The target is a ribosomal protein S18-alanine N-acetyltransferase from Acidobacteriaceae, possibly just one domain of it: MSWIIRRMTANDIDGVLALEQSIPEAPHWSRIDYEPCAVADESAPLQRAGFVAEDGGRLLGFAVGKIIAGVCELESIAVTLETRSQGIGRALLEAVKNWAVANEAVRMELEVRLSNARAVKLYERGGLLPEGRRQAYYQSPEEDALLMGAALARGGKLI

The starting design was a 63-residue minibinder: MVEIYGLKNRDYDVLRITIKEDNDLVEIYIFWWEKDGKLYIFFYRFRRRTRKSYEKEIVIDLR

This is the structural model for those sequences.
Amino acid sequence: MSWIIRRMTANDIDGVLALEQSIPEAPHWSRIDYEPCAVADESAPLQRAGFVAEDGGRLLGFAVGKIIAGVCELESIAVTLETRSQGIGRALLEAVKNWAVANEAVRMELEVRLSNARAVKLYERGGLLPEGRRQAYYQSPEEDALLMGAALARGGKLI
Amino acid sequence: MVEIYGLKNRDYDVLRITIKEDNDLVEIYIFWWEKDGKLYIFFYRFRRRTRKSYEKEIVIDLR
Repeated sequence: MSWIIRRMTANDIDGVLALEQSIPEAPHWSRIDYEPCAVADESAPLQRAGFVAEDGGRLLGFAVGKIIAGVCELESIAVTLETRSQGIGRALLEAVKNWAVANEAVRMELEVRLSNARAVKLYERGGLLPEGRRQAYYQSPEEDALLMGAALARGGKLI
Repeated sequence: MVEIYGLKNRDYDVLRITIKEDNDLVEIYIFWWEKDGKLYIFFYRFRRRTRKSYEKEIVIDLR
């Protein structure tokens, strides 16, 4: 494989925004949402980290996570359409998971559109299971959110 | 809905409050801990649908 996973830096944010805007199902976050993901601050009660998949400087995907009160939330993950099915999404999910374990999170959680079968399959293969729903959570179009989660065991494995 | 619970881990105590507000879900976290004669209070409010947040740290000298 020619791509690598690394921590997101401020220099990645323009590419991240462009990638997210090119994917119709993405949440379309703004720059201010991504800026904290490019800075490590392990002393705060609220922690964020971003990861990118790249090949020779070309951005192929990214993911961001947040840890608060022992719970890691996967807040966004995206992979370019032309590189999907190459394991990049799985590698990005594992990077966030490993970061969460290293920072003593005991759970991982996320929200996803019920209709996003590709993402749901990725998360299930990553060890997350459905845990609930939020009715009418998403807009344009209106749709429920599926809540998915897993416990994080000592040693970095999902249960 | 309002959900309130206390949590203690090695570095802080926390109070979490969840409020349904109009067309959004609001999560409020209040963290506090003592270090070197000071009380630290960290307030975090997060609006889930808009992804907007507010943070404030307050430090009180206990000496």

The site on the target combines a hydrophobic patch (P45, L46, I68 and A69) with acidic strand residues (E73, E75 and E111). Basic K66, R48 and R134 lie nearby, along with the loop residues E104 and Y137. The binder faced this surface with strands bearing aromatic side chains, flanked by arginines. All the structures here were modeled, so every effect on binding is a prediction rather than a measurement.

Design 1 was Y29→M + R48→K + E55→I. Binder Y29 had rested against target I68 and A69, binder R48 had formed salt bridges with target E73 and E111, and binder E55 had touched target L46. It ranked far worse than the start, and no reliable complex emerged. Lysine keeps the charge but lacks arginine's broad hydrogen-bonding group, which may matter between glutamates, though any of the substitutions could have been responsible.

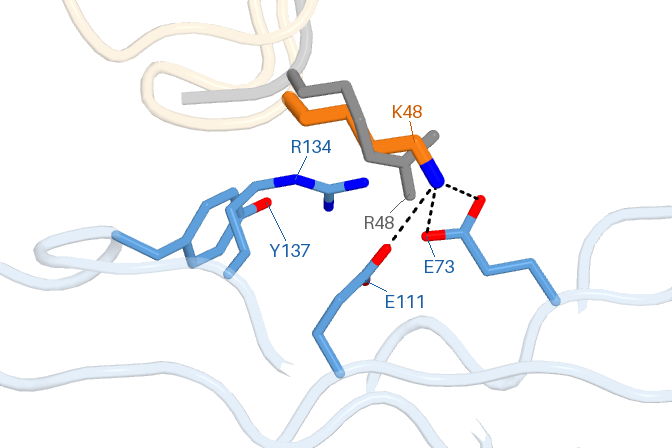
Binder R48→K near target E73, E111, R134 and Y137, with the old side chain in gray, the new one in orange and target residues in blue. The close-ups each come from a single predicted structure, whose polar contacts are dashed; some don't hold up in repeat predictions, and the text doesn't count them.

Design 2 tried F31→Y + F42→V + Y44→M. These binder rings had covered the hydrophobic patch: F31 on target P45 and I68, F42 on P45 and L46, and Y44 on L46 and I68. Predicted binding was far weaker, with no dependable placement of the binder. Disturbing so much of the aromatic face probably spoiled its fit.

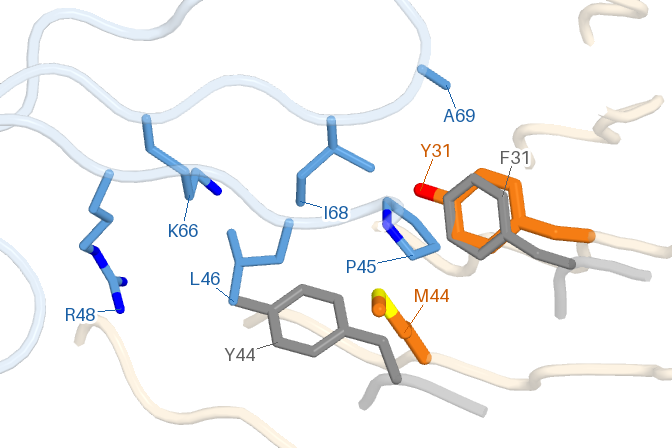
Binder F31→Y and Y44→M with target P45, L46, R48, K66, I68 and A69.

Design 3 made the single substitution S53→E, at a binder strand position with no consistent target contact. It ranked better and became the best design so far. The glutamate formed a salt bridge with the target's R48, suggesting that a longer, acidic side chain could reach a charge that serine had left unused.

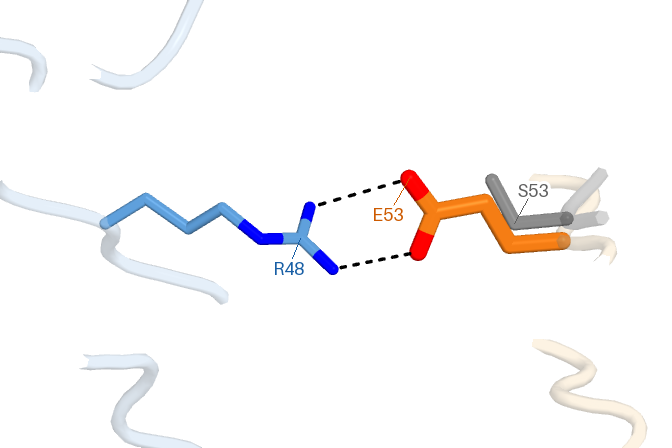
Binder S53→E beside target R48.

Design 4 added Y44→M alone to design 3, where the tyrosine lay against target L46 and I68 and hydrogen-bonded to K66. Predicted binding fell sharply, and the binder could not be placed with confidence. Methionine is hydrophobic but offers neither a flat ring nor a hydroxyl, so hydrophobicity alone seems insufficient here.

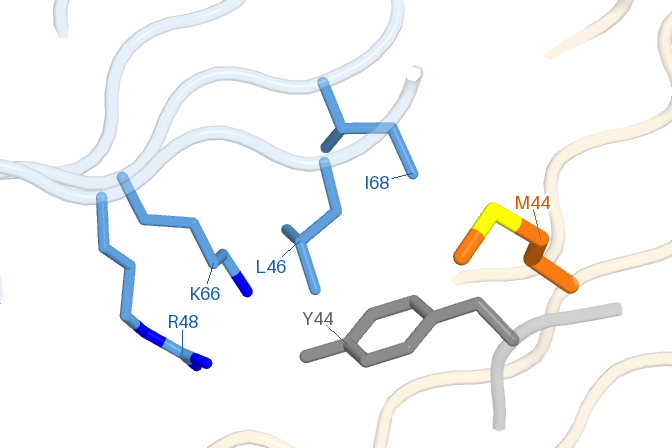
Binder Y44→M among target L46, R48, K66 and I68.

Design 5 was G6→I + Y12→R, both at binder positions without lasting target contacts. This one ranked better than design 3, and both substitutions were carried forward. R12 hydrogen-bonded to the backbone of target S43 and leaned on P45, while I6 stayed off the interface. Binder N9 also gained contact with target A69, and binder R10 with the backbone of target E42. A better hold on that target loop is a plausible explanation, but I6 may have helped through the binder's own fold.

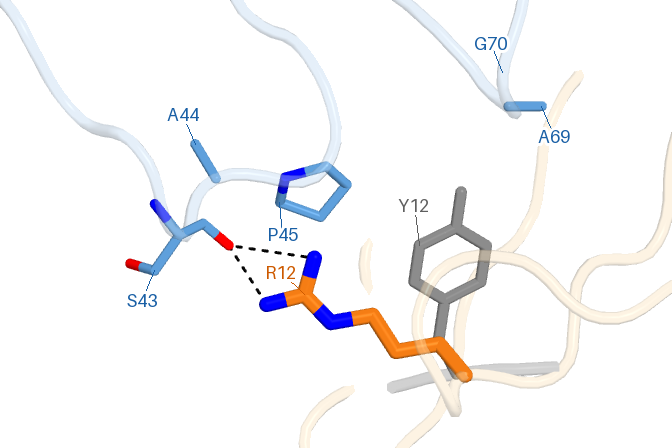
Binder Y12→R with target S43, A44, P45, A69 and G70.

Design 6 combined F31→K + R49→P. Binder F31 had been touching target P45, I68 and A69, and binder R49 had hydrogen-bonded to the backbone of target A136. The result ranked far below design 5 and gave no trustworthy complex. A charge on the hydrophobic patch and a proline constraining the binder's loop are both possible causes.

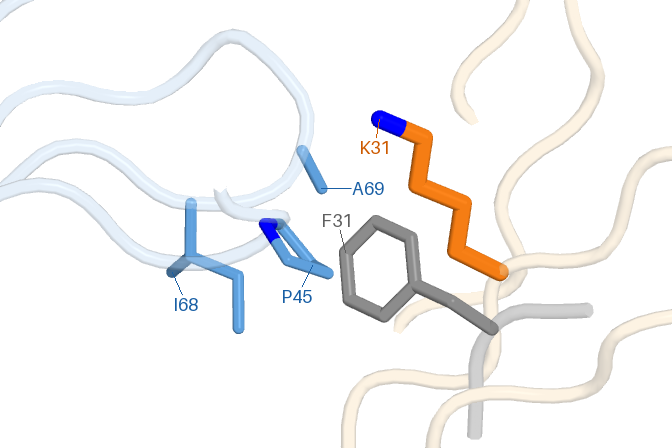
Binder F31→K near target P45, I68 and A69.

In design 7, D22→G + R51→G, binder D22 had no regular partner on the target, whereas R51 had bridged to target E73, E75 and E111. Predicted binding was much weaker, and the position of the binder was uncertain. Losing the charge that matched this acidic cluster is the likeliest reason, although the glycines could also have loosened the fold.

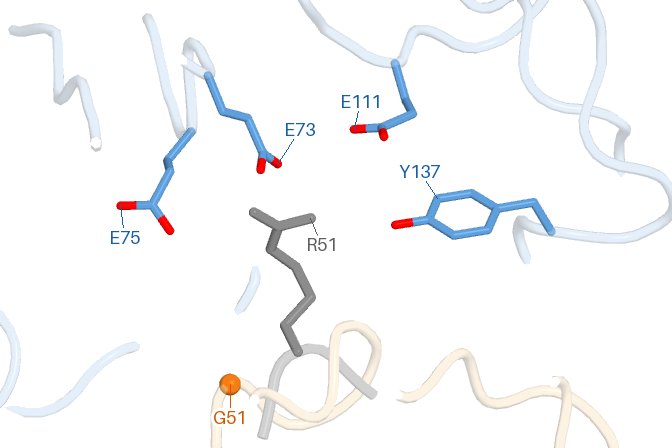
Binder R51→G with target E73, E75, E111 and Y137.

Design 8 tested F31→Y by itself, on the binder ring that met target P45, I68 and A69. It ranked far worse. The binder shifted, with Y31 keeping I68 and A69 but losing P45. Binder W33 also left P45, and R10 and R12 lost their hydrogen bonds to the target's E42 and S43 backbone. New contacts elsewhere did not compensate. The spot apparently has little tolerance for the extra bulk or polarity of a hydroxyl.

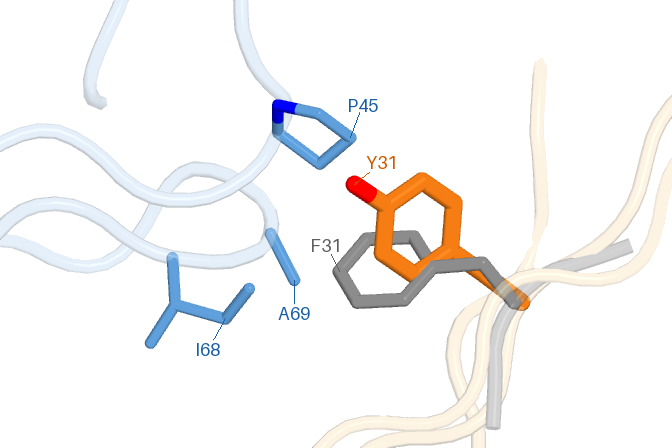
Binder F31→Y near target P45, I68 and A69, with the models superimposed.

Design 9 was R10→K + R49→Y. Binder R10 had paired with target E104 and hydrogen-bonded to Q47 and the E42 backbone, while binder R49 had bonded to the target's A136 backbone. Predicted binding weakened greatly. K10 kept the salt bridge but not the other hydrogen bonds, Y49 lay against target Y137, and binder R12 let go of target S43. Arginine's wider bonding reach may count at position 10, but the two substitutions were not separated.

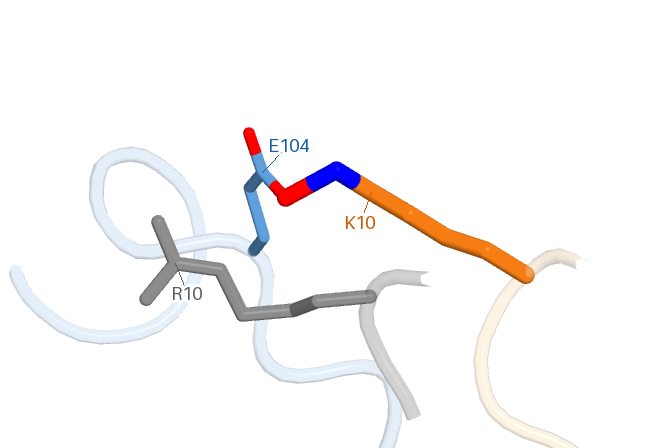
Binder R10→K beside target E104, with the models superimposed.

Design 10 brought together L7→M + R48→L + E55→I. Binder L7 and E55 had only grazed target A69 and L46, respectively. Binder R48 had bridged to target E73 and E111, close to the like-charged R134. The design ranked far worse. In a shifted complex, M7 met target V71, I55 still only brushed L46, and L48 touched Y137 with the salt bridges gone. Their loss probably outweighed any relief of repulsion from R134.

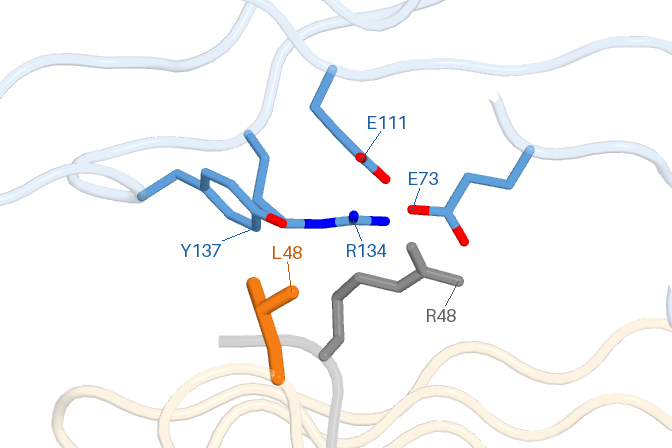
Binder R48→L with target E73, E111, R134 and Y137.

Design 11 returned to the binder tyrosine contacting target L46, I68 and K66, this time with Y44→R. Predicted binding was far weaker, and no convincing complex formed. Arginine would bring positive charge close to target K66. Taken with the methionine result, this suggests that the position needs the ring, its hydroxyl or both.

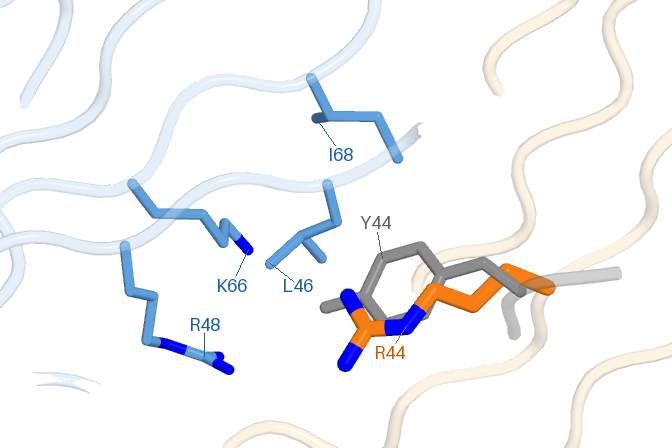
Binder Y44→R among target L46, R48, K66 and I68.

Design 12 made the conservative substitutions R16→K + D24→E + L25→V. Of these binder residues, only L25 had reached the target, lightly brushing R134. It ranked better and replaced design 5 as the best design so far. K16 and E24 stayed clear of the target, V25 remained marginal, and binder R48 stopped pressing against target R134. The contacts do not clearly explain the gain, and no single substitution can be credited.

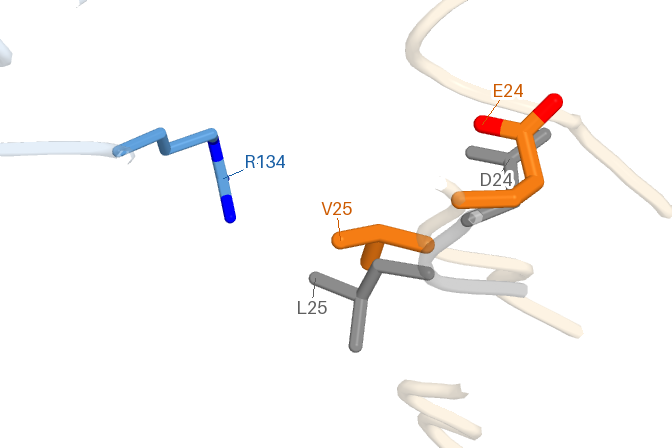
Binder L25→V and D24→E near target R134.

Design 13 was N9→R, where the binder's asparagine had sat against target A69. It ranked worse than design 12, though the drop was smaller than in the earlier losses. The arginine kept A69, reached target G70, hydrogen-bonded to the backbone of N103 and E104, and formed a salt bridge with E104. Those added contacts leave the decline unexplained, although competition with binder R10 for E104 is conceivable.

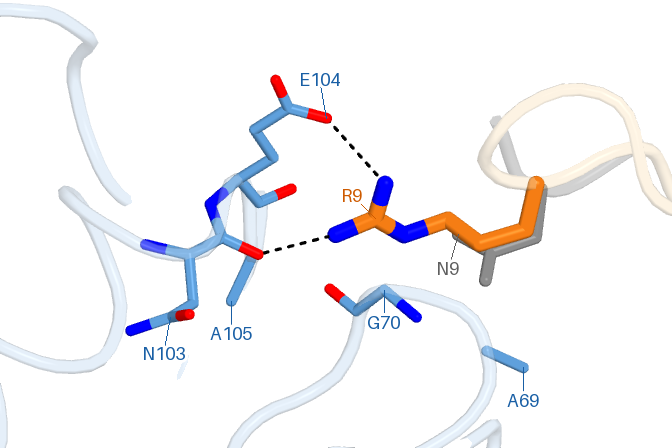
Binder N9→R with target A69, G70, N103, E104 and A105.

Design 14 paired F46→D + R51→N. Binder F46 had made only glancing contact with target K66, and R51 had formed salt bridges with target E73 and E75. Predicted binding dropped steeply, leaving no reliable arrangement. As in design 7, the acidic cluster lost a partner, but an aspartate in place of a strand phenylalanine might also have destabilized the binder.

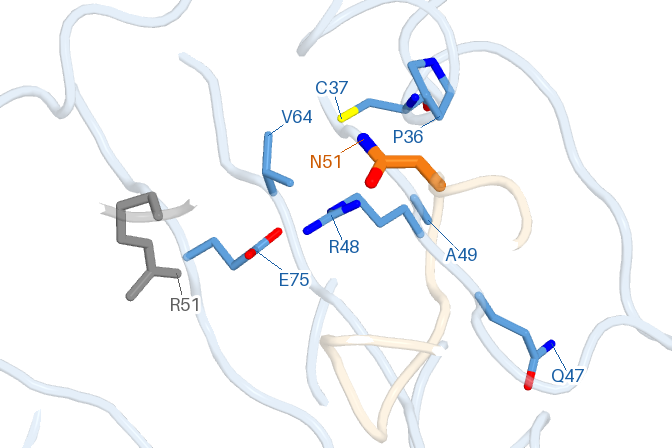
Binder R51→N with target residues including Q47, R48, V64 and E75, with the models superimposed.

Design 15 was F31→M + R48→N, replacing the binder's ring on target P45, I68 and A69 and its arginine at target E73 and E111. It ranked far worse, and the binder had no well-defined position. Flexible methionine may cover the patch poorly, and short, neutral asparagine cannot make salt bridges. Either could account for the result.

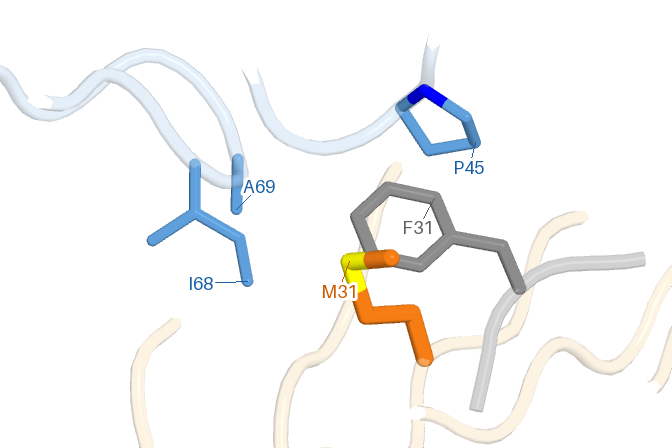
Binder F31→M near target P45, I68 and A69.

Design 16 tried R49→Q + E53→L. Binder R49 had rested on target Y137, and binder E53 had paired with the target's R48. Predicted binding was far weaker. The binder adopted a different orientation, with Q49 making no consistent contact and L53 lying on target P45, L46 and I68. Leucine may have drawn the binder into a poorer fit on the hydrophobic patch, though the change at 49 could have contributed.

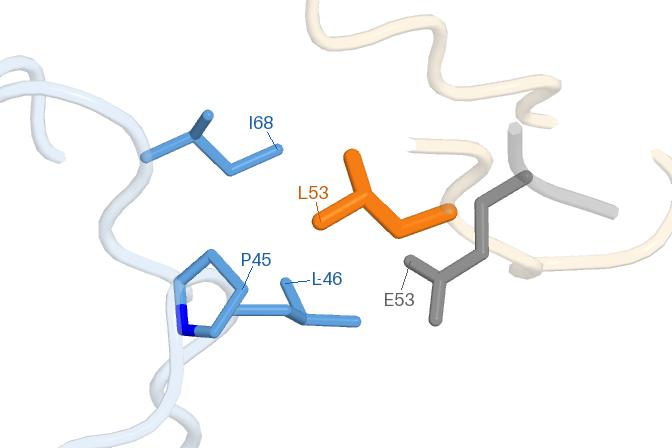
Binder E53→L with target P45, L46 and I68, with the models superimposed.

The best overall was design 12, carrying G6→I + Y12→R + R16→K + D24→E + L25→V + S53→E. It ranked far better than the start and had a confidently predicted interface.

Its sequence: MVEIYILKNRDRDVLKITIKEDNEVVEIYIFWWEKDGKLYIFFYRFRRRTRKEYEKEIVIDLR

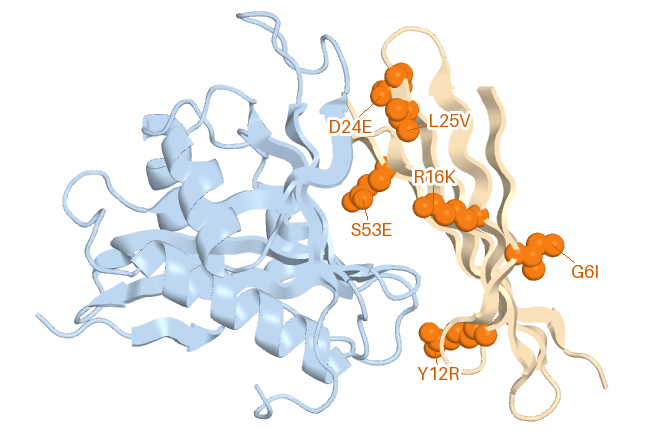
The final complex, with the target in pale blue, the binder in pale orange and side chains that differ from the start as orange spheres.

For this target, the predictions favor an aromatic binder face, made of Y29, F31, W33, F42 and Y44, over target P45, L46, I68 and A69. The evidence is clearest for phenylalanine at 31 and for tyrosine at 44, which also hydrogen-bonds to target K66.

Around that face they favor matched charges. Binder R48 and R51 meet target E73, E75 and E111, binder R10 meets target E104, and binder E53 meets target R48. Binder R12 bonds to the target's S43 backbone, and binder R49 rests on target Y137. The glutamate at 53 helped on its own, whereas the support for these arginines comes from combined substitutions.

The modeled results argue against adding a hydroxyl at binder position 31, replacing the tyrosine at 44, or stripping positive charge from 48 and 51. They also disfavor arginine at 9, where extra contacts came with weaker predicted binding.